Reading the interface between a minibinder and a treble clef zinc finger protein

A tryptophan sits in a helical stretch of our target, with an isoleucine beside it and a tyrosine one turn along. The target is a treble clef zinc finger domain-containing protein from Mediterraneibacter, and a 94-residue minibinder meets this patch with its first and third helices. Nothing here is measured in a lab: every structure and outcome is a computed prediction.

Target sequence: MNSFAKYPDIATLWSDQNELTADEIRPNHRSGAWTCPTCHNDYNAEIIDMVNGDADCPYCSGRKAIPGKTSFAALHPDLMNEWNWINNYVLVDPDEITEKYSTNVWWICKRNPDHVYDLSVSKKILYKKRHRESCPYCKGRRRKKRLF

Starting binder: MTLREQKIFINELKALLEEAEKHEQDEDTKKLKRILRKVIKDFEEFREEQKAKGIGEDGSDNKAMRKKMEEQPKDMTEIRELFTKLWYRVKAQQ

Backbone model:
């Protein structure tokens, strides 16, 4: 008897990318790939967590970005004009983070390209929504040090 | 910018150049690469001149690189604009 005999609805979610099919899984198998019936992306989860209802699709729940669709870069191409590629390229992929990503990233002020500053995408979006200036130099919170 | 920070900045520009080299070479991408190569060379030469003069060898903050960056704002702006265009073009082709 495979591990899915009691849970036929869960078995339909088992991804065809797994090495073993749902019928081939032995009772001690712990985890694998699942296909979300809504967004069709594969995600990994433990079988027990799927059975208990403790795991779900991370893309539909908003925990992970769908590149090109629900990512920061997909939803906010206007803010990407302020994206500091030089600092950010090795740090973070803007197509892999959601609007709620809270780690600071780097920006170039539209008014003065010498104003380089850090701010999370979630806060940057909030400043845009509220029509407030996000650049700390333009707000007077920071002064650029004189070079000599 | 300390000498270490200058090296990191130059390496970040080189990473953008490496990414640009990986993709179809349309006219915007060719322009992006040309500007990146120019800017990388200019900043490498400038940093080596400062090292040869002993400036910043003790890890102290040296403002000269920031000043040099501020003298070329058009190139830096073009790099960012052209890389954004490249990045979206590449993503659209996936």
């Amino acid at each position: 008897m495979n591990s899915f005999a009691k849970y036929p609805d869960i078995a339909t979610l088992w991804s065809d990318q797994n090495e073993l099919t749902a019928d081939e899984i032995r009772p001690n198998h712990r985890s694998g790939a699942w296909t979300c019936p809504t967004c069709h992306n594969d995600y990994n989860a433990e079988i027990i967590d799927m059975v208990n209802g403790d795991a779900d699709c991370p893309y539909c729940s908003g925990r992970k970005a769908i590149p090109g669709k629900t990512s920061f870069a997909a939803l906010h191409p206007d803010l990407m004009n302020e994206w500091n590629w030089i600092n950010n390229y090795v740090l973070v992929d803007p197509d892999e983070i959601t609007e709620k990503y809270s780690t600071n990233v780097w920006w170039i002020c539209k008014r003065n390209p010498d104003h380089v500053y850090d701010l999370s995408v979630s806060k940057k979006i909030l400043y845009k929504k509220r029509h407030r200036e996000s650049c700390p130099y333009c707000k007077g919170r920071r002064r650029k040090k004189r070079l000599f | 910018m300390t000498l270490r920070e200058q090296k990191i900045f130059i390496n970040e520009l080189k990473a953008l150049l490496e990414e640009a080299e990986k993709h179809e070479q349309d006219e915007d991408t060719k322009k992006l690469k040309r500007i990146l190569r120019k800017v990388i060379k200019d900043f490498e030469e400038f940093r080596e001149e400062q090292k040869a003069k002993g400036i910043g060898e003790d890890g102290s903050d040296n403002k000269a690189m920031r000043k040099k960056m501020e003298e070329q704002p058009k190139d830096m702006t073009e790099i960012r604009e052209l890389f954004t265009k490249l990045w979206y073009r590449v993503k659209a082709q996936q």

Each step makes one change to the baseline, the best binder so far.

Step 1. Is Thr84→Lys harmful or helpful to the complex?

Prediction: Harmful. On binder helix 3, Thr84 hydrogen-bonds to that tryptophan, target Trp85. With lysine, the binder cannot be placed reliably; the long, charged side chain may not fit where a short hydroxyl does.

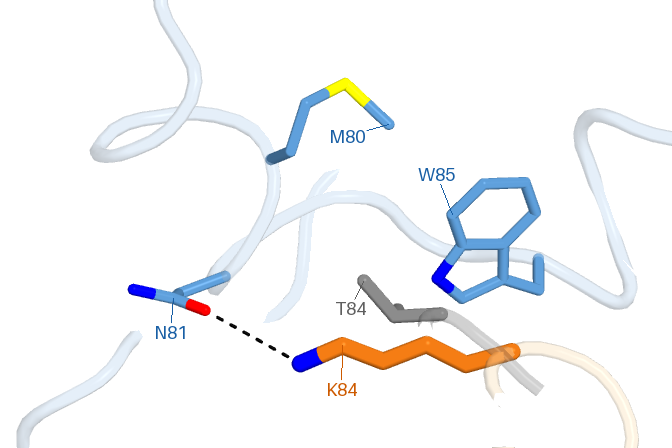
Thr84→Lys, with the old side chain gray, the new one orange, and target Met80, Asn81 and Trp85 blue. Throughout, dashed lines are the polar contacts of just the one model drawn; the description keeps to bonds found in a majority of the models.

Step 2. Before we order Glu19→Asn, should we expect it to hurt binding?

Prediction: Yes, binding suffers. At this helix 1 position, both residues touch and hydrogen-bond to target Tyr89. Elsewhere, binder Met76 gains target Phe148 while binder Arg66 loses target Leu147. These contacts do not explain the drop.

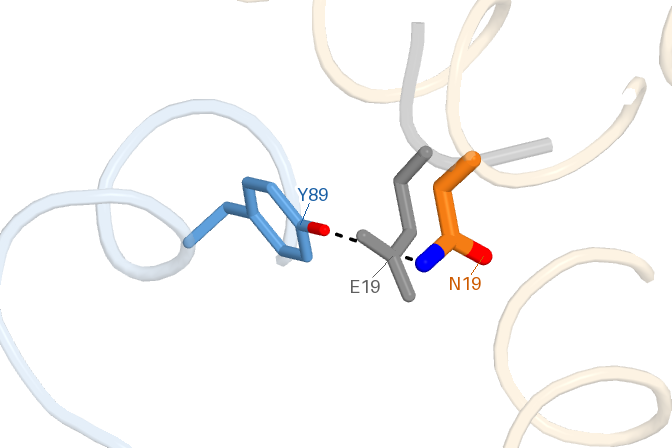
Glu19→Asn beside target Tyr89.

Step 3. True or false: Thr84→Phe boosts predicted affinity.

Prediction: False; affinity goes down, and no dependable binding arrangement emerges. Phenylalanine adds bulk and lacks the hydroxyl that probably makes the bond to target Trp85.

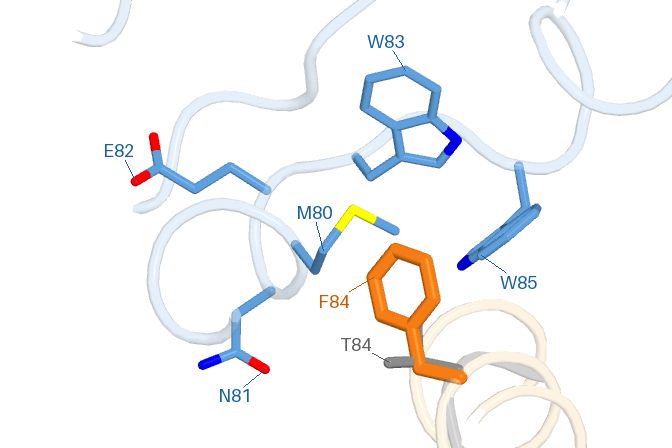
Thr84→Phe, overlaid on the baseline pose, near target Met80, Trp83 and Trp85.

Step 4. Assume we introduce Lys91→Asn. Is binding predicted to drop?

Prediction: Yes, sharply. Lys91, on helix 3, rests against target Asp95 and forms a salt bridge with it. The variant's placement is uncertain, but a short, neutral asparagine cannot supply that charge pair.

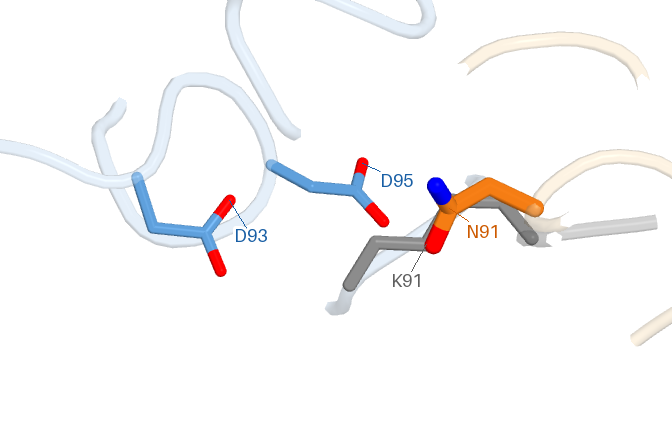
Lys91→Asn near target Asp93 and Asp95.

Step 5. Does Tyr88→Thr help or harm the complex?

Prediction: It harms it. From helix 3, Tyr88 hydrogen-bonds to the backbone of target Ala73 and lies against target Pro77 and Met80. Threonine is probably too short for either job, and the variant has no trustworthy pose.

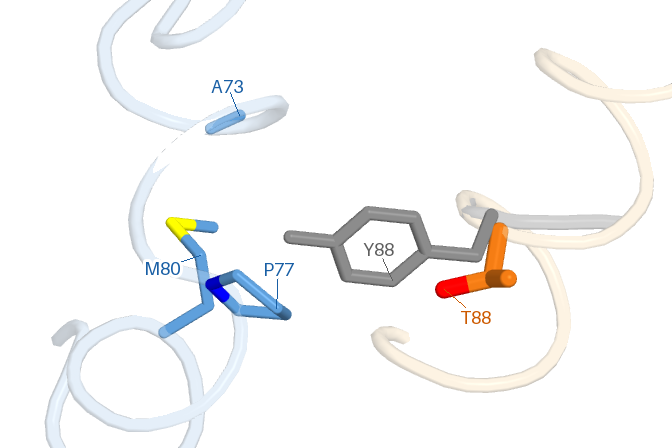
Tyr88→Thr, overlaid on the baseline pose, with target Ala73, Pro77 and Met80.

Step 6. Before Glu71→Lys goes on the order sheet, is it expected to hurt binding?

Prediction: No, it helps, and Lys71 enters the baseline. Neither residue at this helix 3 position keeps contact with the target, so the charge reversal may act indirectly. Binder Gln72 and Met76 now meet target Phe148, and binder Ile79 meets target Ile86, while binder Arg66 leaves target Leu147.

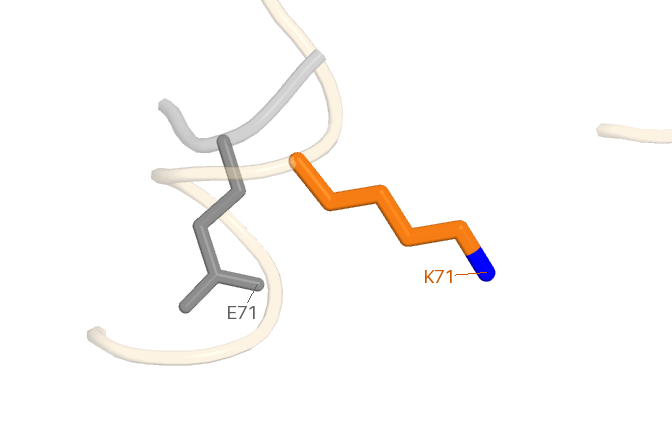
Glu71→Lys, with no target residue near enough to draw.

Step 7. True or false: Glu12→Asn raises modelled affinity.

Prediction: False; affinity falls. Glu12, on helix 1, leans on target Ile86. Asparagine hydrogen-bonds to the target's Ile86 backbone and Asn87, and touches its Val90 and Leu147. The binder also sits differently, however, and the new arrangement may cost more than these contacts return.

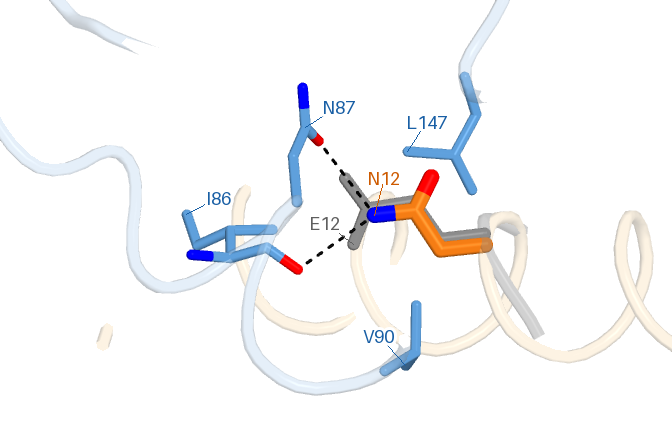
Glu12→Asn, with the old binder overlaid on the new pose, among target Ile86, Asn87, Val90 and Leu147.

Step 8. Suppose we make Gln72→Tyr. Is binding predicted to drop?

Prediction: No, it rises, and Tyr72 is carried forward. On helix 3, glutamine rests against target Phe148, whereas tyrosine only grazes it. The contacts leave this gain unexplained.

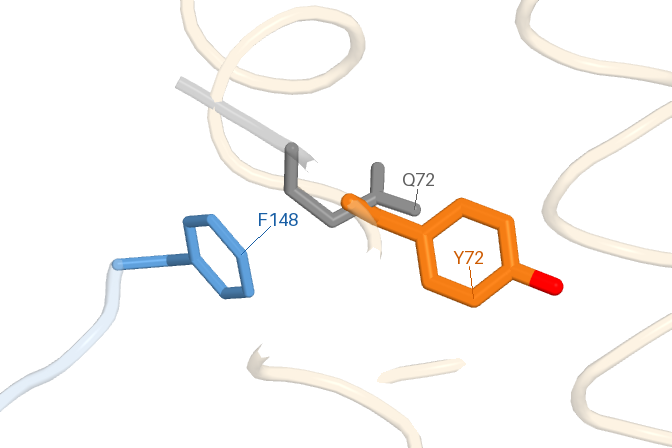
Gln72→Tyr beside target Phe148.

Step 9. Is Thr84→Val harmful or helpful to the complex?

Prediction: Very harmful, with no reliable placement of the binder. Valine has nearly threonine's shape, with a methyl replacing the hydroxyl. Since lysine and phenylalanine also lose ground, threonine's hydrogen bond to target Trp85 is a likelier explanation than size alone.

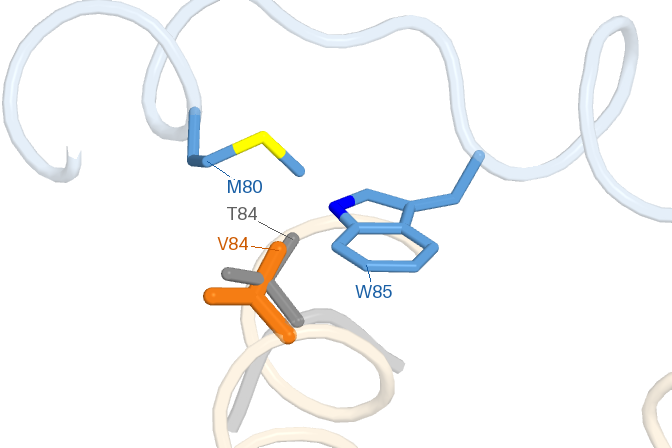
Thr84→Val near target Met80 and Trp85.

Step 10. Before we order Met76→Trp, should we expect binding to suffer?

Prediction: Yes, badly. Met76, on helix 3, touches target Ile86 and Phe148; tryptophan merely brushes Ile86. Binder Tyr88 gains contact with target Pro77, but binder Glu12, Ile79 and Arg80 lose target Asn87, Ile86 and Asn84, respectively. A rigid ring perhaps cannot settle where flexible methionine does.

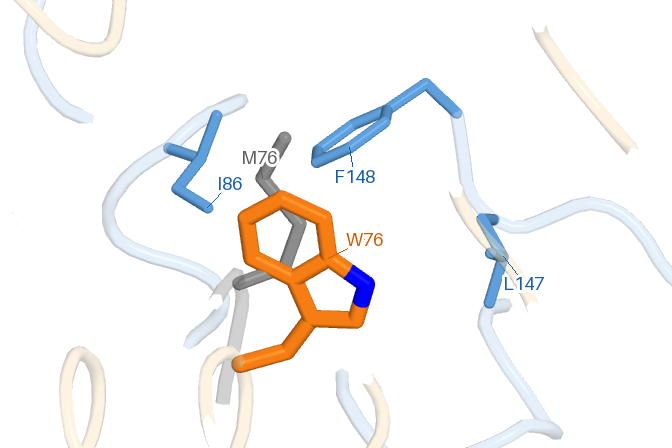
Met76→Trp with target Ile86, Leu147 and Phe148.

Step 11. True or false: Glu12→Asn, made on the present baseline, boosts predicted affinity.

Prediction: True, affinity goes up, and Asn12 joins the baseline. Here Glu12 touches target Ile86 and hydrogen-bonds to target Asn87. Asparagine stays against Ile86 and bonds to its backbone instead, while binder Met1 picks up target Leu147. Only Tyr72 distinguishes this background from that of step 7, so the value of a change can evidently depend on a residue on another helix.

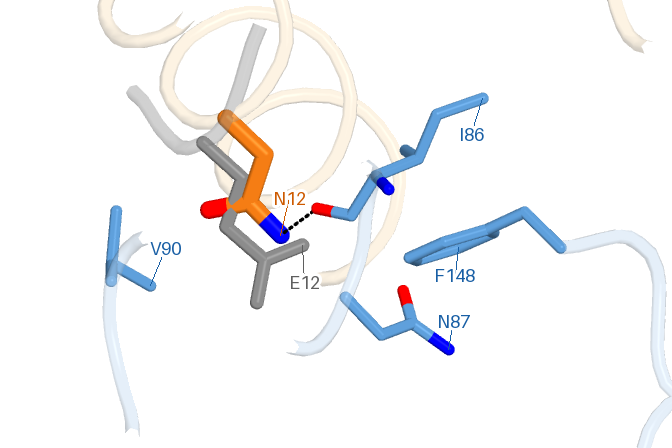
Glu12→Asn among target Ile86, Asn87, Val90 and Phe148.

Step 12. Assume we introduce Asn12→Val. Is binding predicted to fall?

Prediction: Yes, steeply. Valine touches target Ile86 and Tyr89, but its side chain cannot hydrogen-bond to the Ile86 backbone. Binder Leu16 also loses Ile86, and binder Glu19 lets go of Tyr89. The polar link may help keep helix 1 seated.

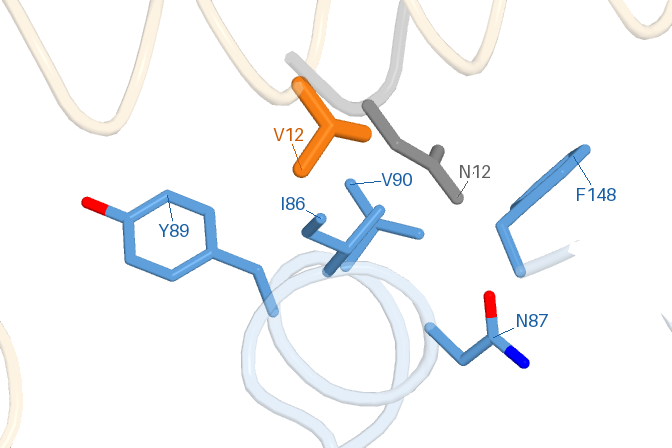
Asn12→Val near target Ile86, Asn87 and Tyr89.

Step 13. Does Phe9→Trp harm or help the complex?

Prediction: Neither; it is roughly neutral, and Phe9 stays. Either ring reaches from helix 1 to target Ile86 and Phe148, suggesting room for a larger aromatic. Binder Arg80 gains target Glu82, while binder Met1 and Arg66 lose target Leu147.

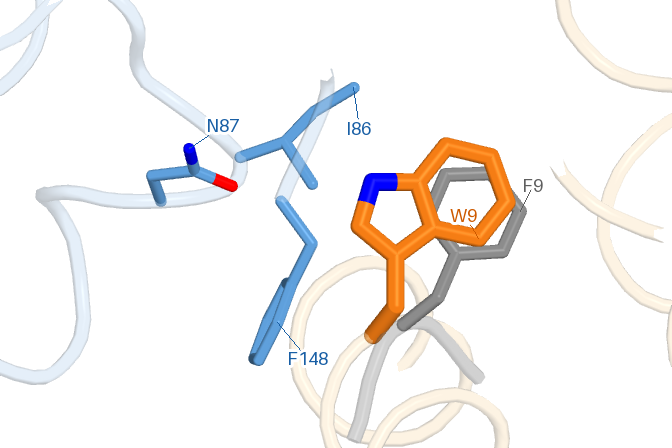
Phe9→Trp with target Ile86, Asn87 and Phe148.

Step 14. Before Leu16→Phe goes on the order sheet, is it expected to hurt binding?

Prediction: Yes, greatly. Leu16, on helix 1, nestles against target Trp85, Ile86 and Tyr89. Phenylalanine keeps those partners, but binder Glu19 loses its hydrogen bond to Tyr89, Asn12 its packing against Ile86, and Met1 its contact with target Leu147. The larger ring may push its neighbours out of position.

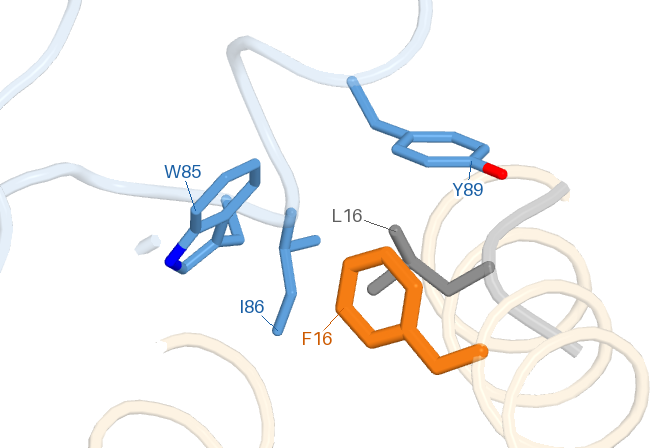
Leu16→Phe against target Trp85, Ile86 and Tyr89.

Step 15. True or false: Glu19→Val increases computed affinity.

Prediction: False; affinity stays about level, and Glu19 remains. Valine gives up the hydrogen bond to target Tyr89 but still lies against it. Asparagine keeps that bond in step 2 and fares worse, so the bond does not seem to decide matters here.

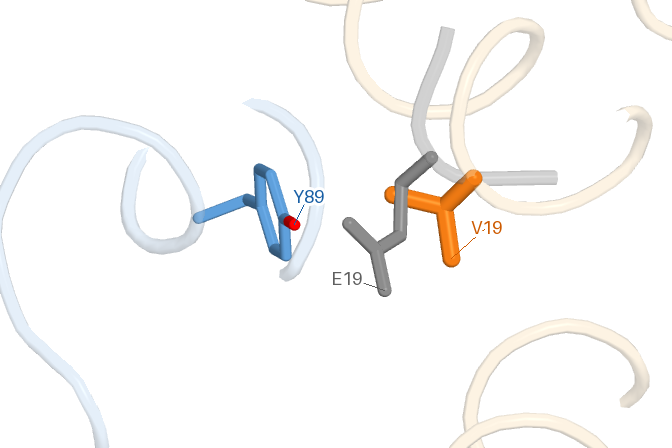
Glu19→Val beside target Tyr89.

Step 16. Suppose we make Glu5→Gly. Is binding predicted to drop?

Prediction: No, it holds roughly steady, and the baseline keeps Glu5. With either residue, this helix 1 position only skims target Phe148, so there is probably little to lose.

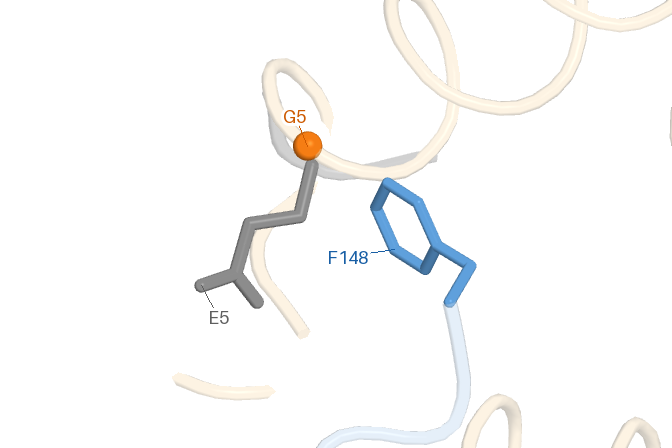
Glu5→Gly near target Phe148.

Step 17. Is Leu16→Trp harmful or helpful to the complex?

Prediction: Very harmful. Leucine's fit against target Trp85, Ile86 and Tyr89 gives way to a complex too uncertain to read. Together with the phenylalanine result, this suggests a space too tight for aromatic rings.

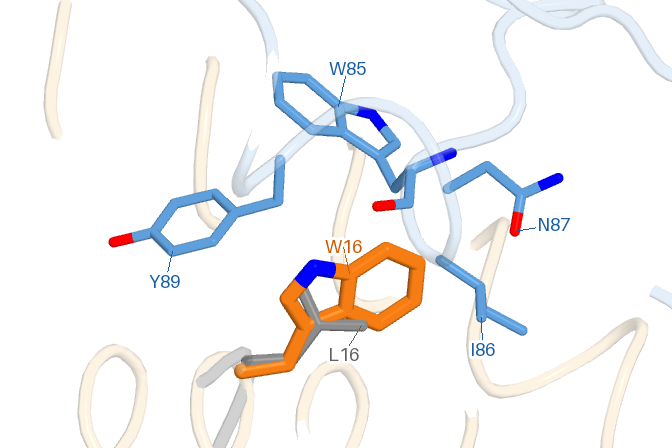
Leu16→Trp, overlaid on the baseline pose, with target Trp85, Ile86, Asn87 and Tyr89.

Step 18. Before we order Met69→Arg, should we expect it to hurt binding?

Prediction: No, it is essentially neutral, and Met69 stays. On helix 3, methionine touches target Leu147 and Phe148; arginine keeps only Leu147. Binder Phe9 and Tyr72 gain Leu147 as Arg66 loses it, and binder Tyr88 loses its bond to the backbone of target Ala73. The gains and losses may cancel.

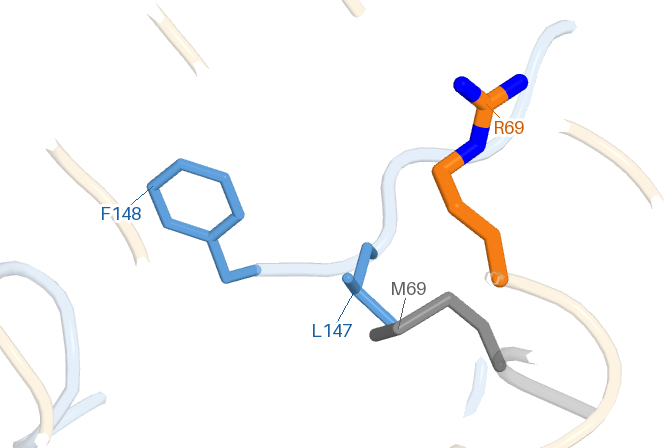
Met69→Arg beside target Leu147 and Phe148.

The best design in this series carries Glu12→Asn, Glu71→Lys and Gln72→Tyr. It ranks far above the start, and its interface is predicted with confidence.

Final binder: MTLREQKIFINNLKALLEEAEKHEQDEDTKKLKRILRKVIKDFEEFREEQKAKGIGEDGSDNKAMRKKMEKYPKDMTEIRELFTKLWYRVKAQQ

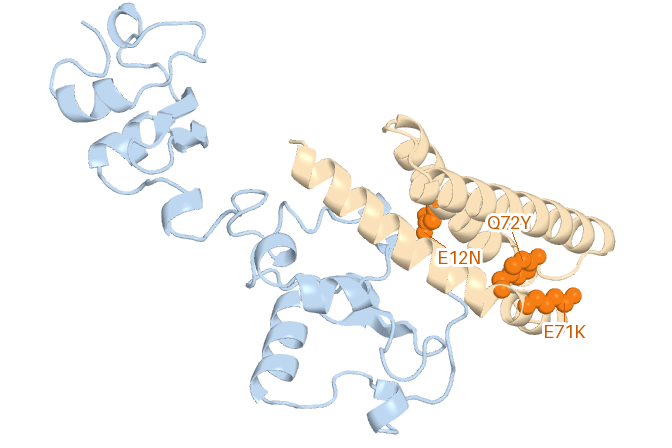
The whole final complex, with the target pale blue, the binder pale orange, and side chains that differ from the start as orange spheres.

What, then, does this target want? On binder helix 3, the predictions favor threonine at 84 to hydrogen-bond with target Trp85, tyrosine at 88 to span target Ala73, Pro77 and Met80, and positively charged lysine at 91 to pair with target Asp95. Flexible methionine is preferred to tryptophan at 76. Binder Phe83 and Trp87 add aromatic packing against target Trp85, though no step tests them. Lys71 and Tyr72 are favored despite little or no direct contact.

On helix 1, the predictions favor leucine at 16 against target Trp85, Ile86 and Tyr89 and, once Tyr72 is present, asparagine at 12 to bond with the Ile86 backbone. Binder positions 5, 9 and 69 tolerate the changes tried, and 19 accepts valine but fares worse with asparagine. The predictions argue against aromatic bulk at 16 or 76, and against giving up the polar groups at 12, 84, 88 and 91, even for a side chain of nearly the same shape.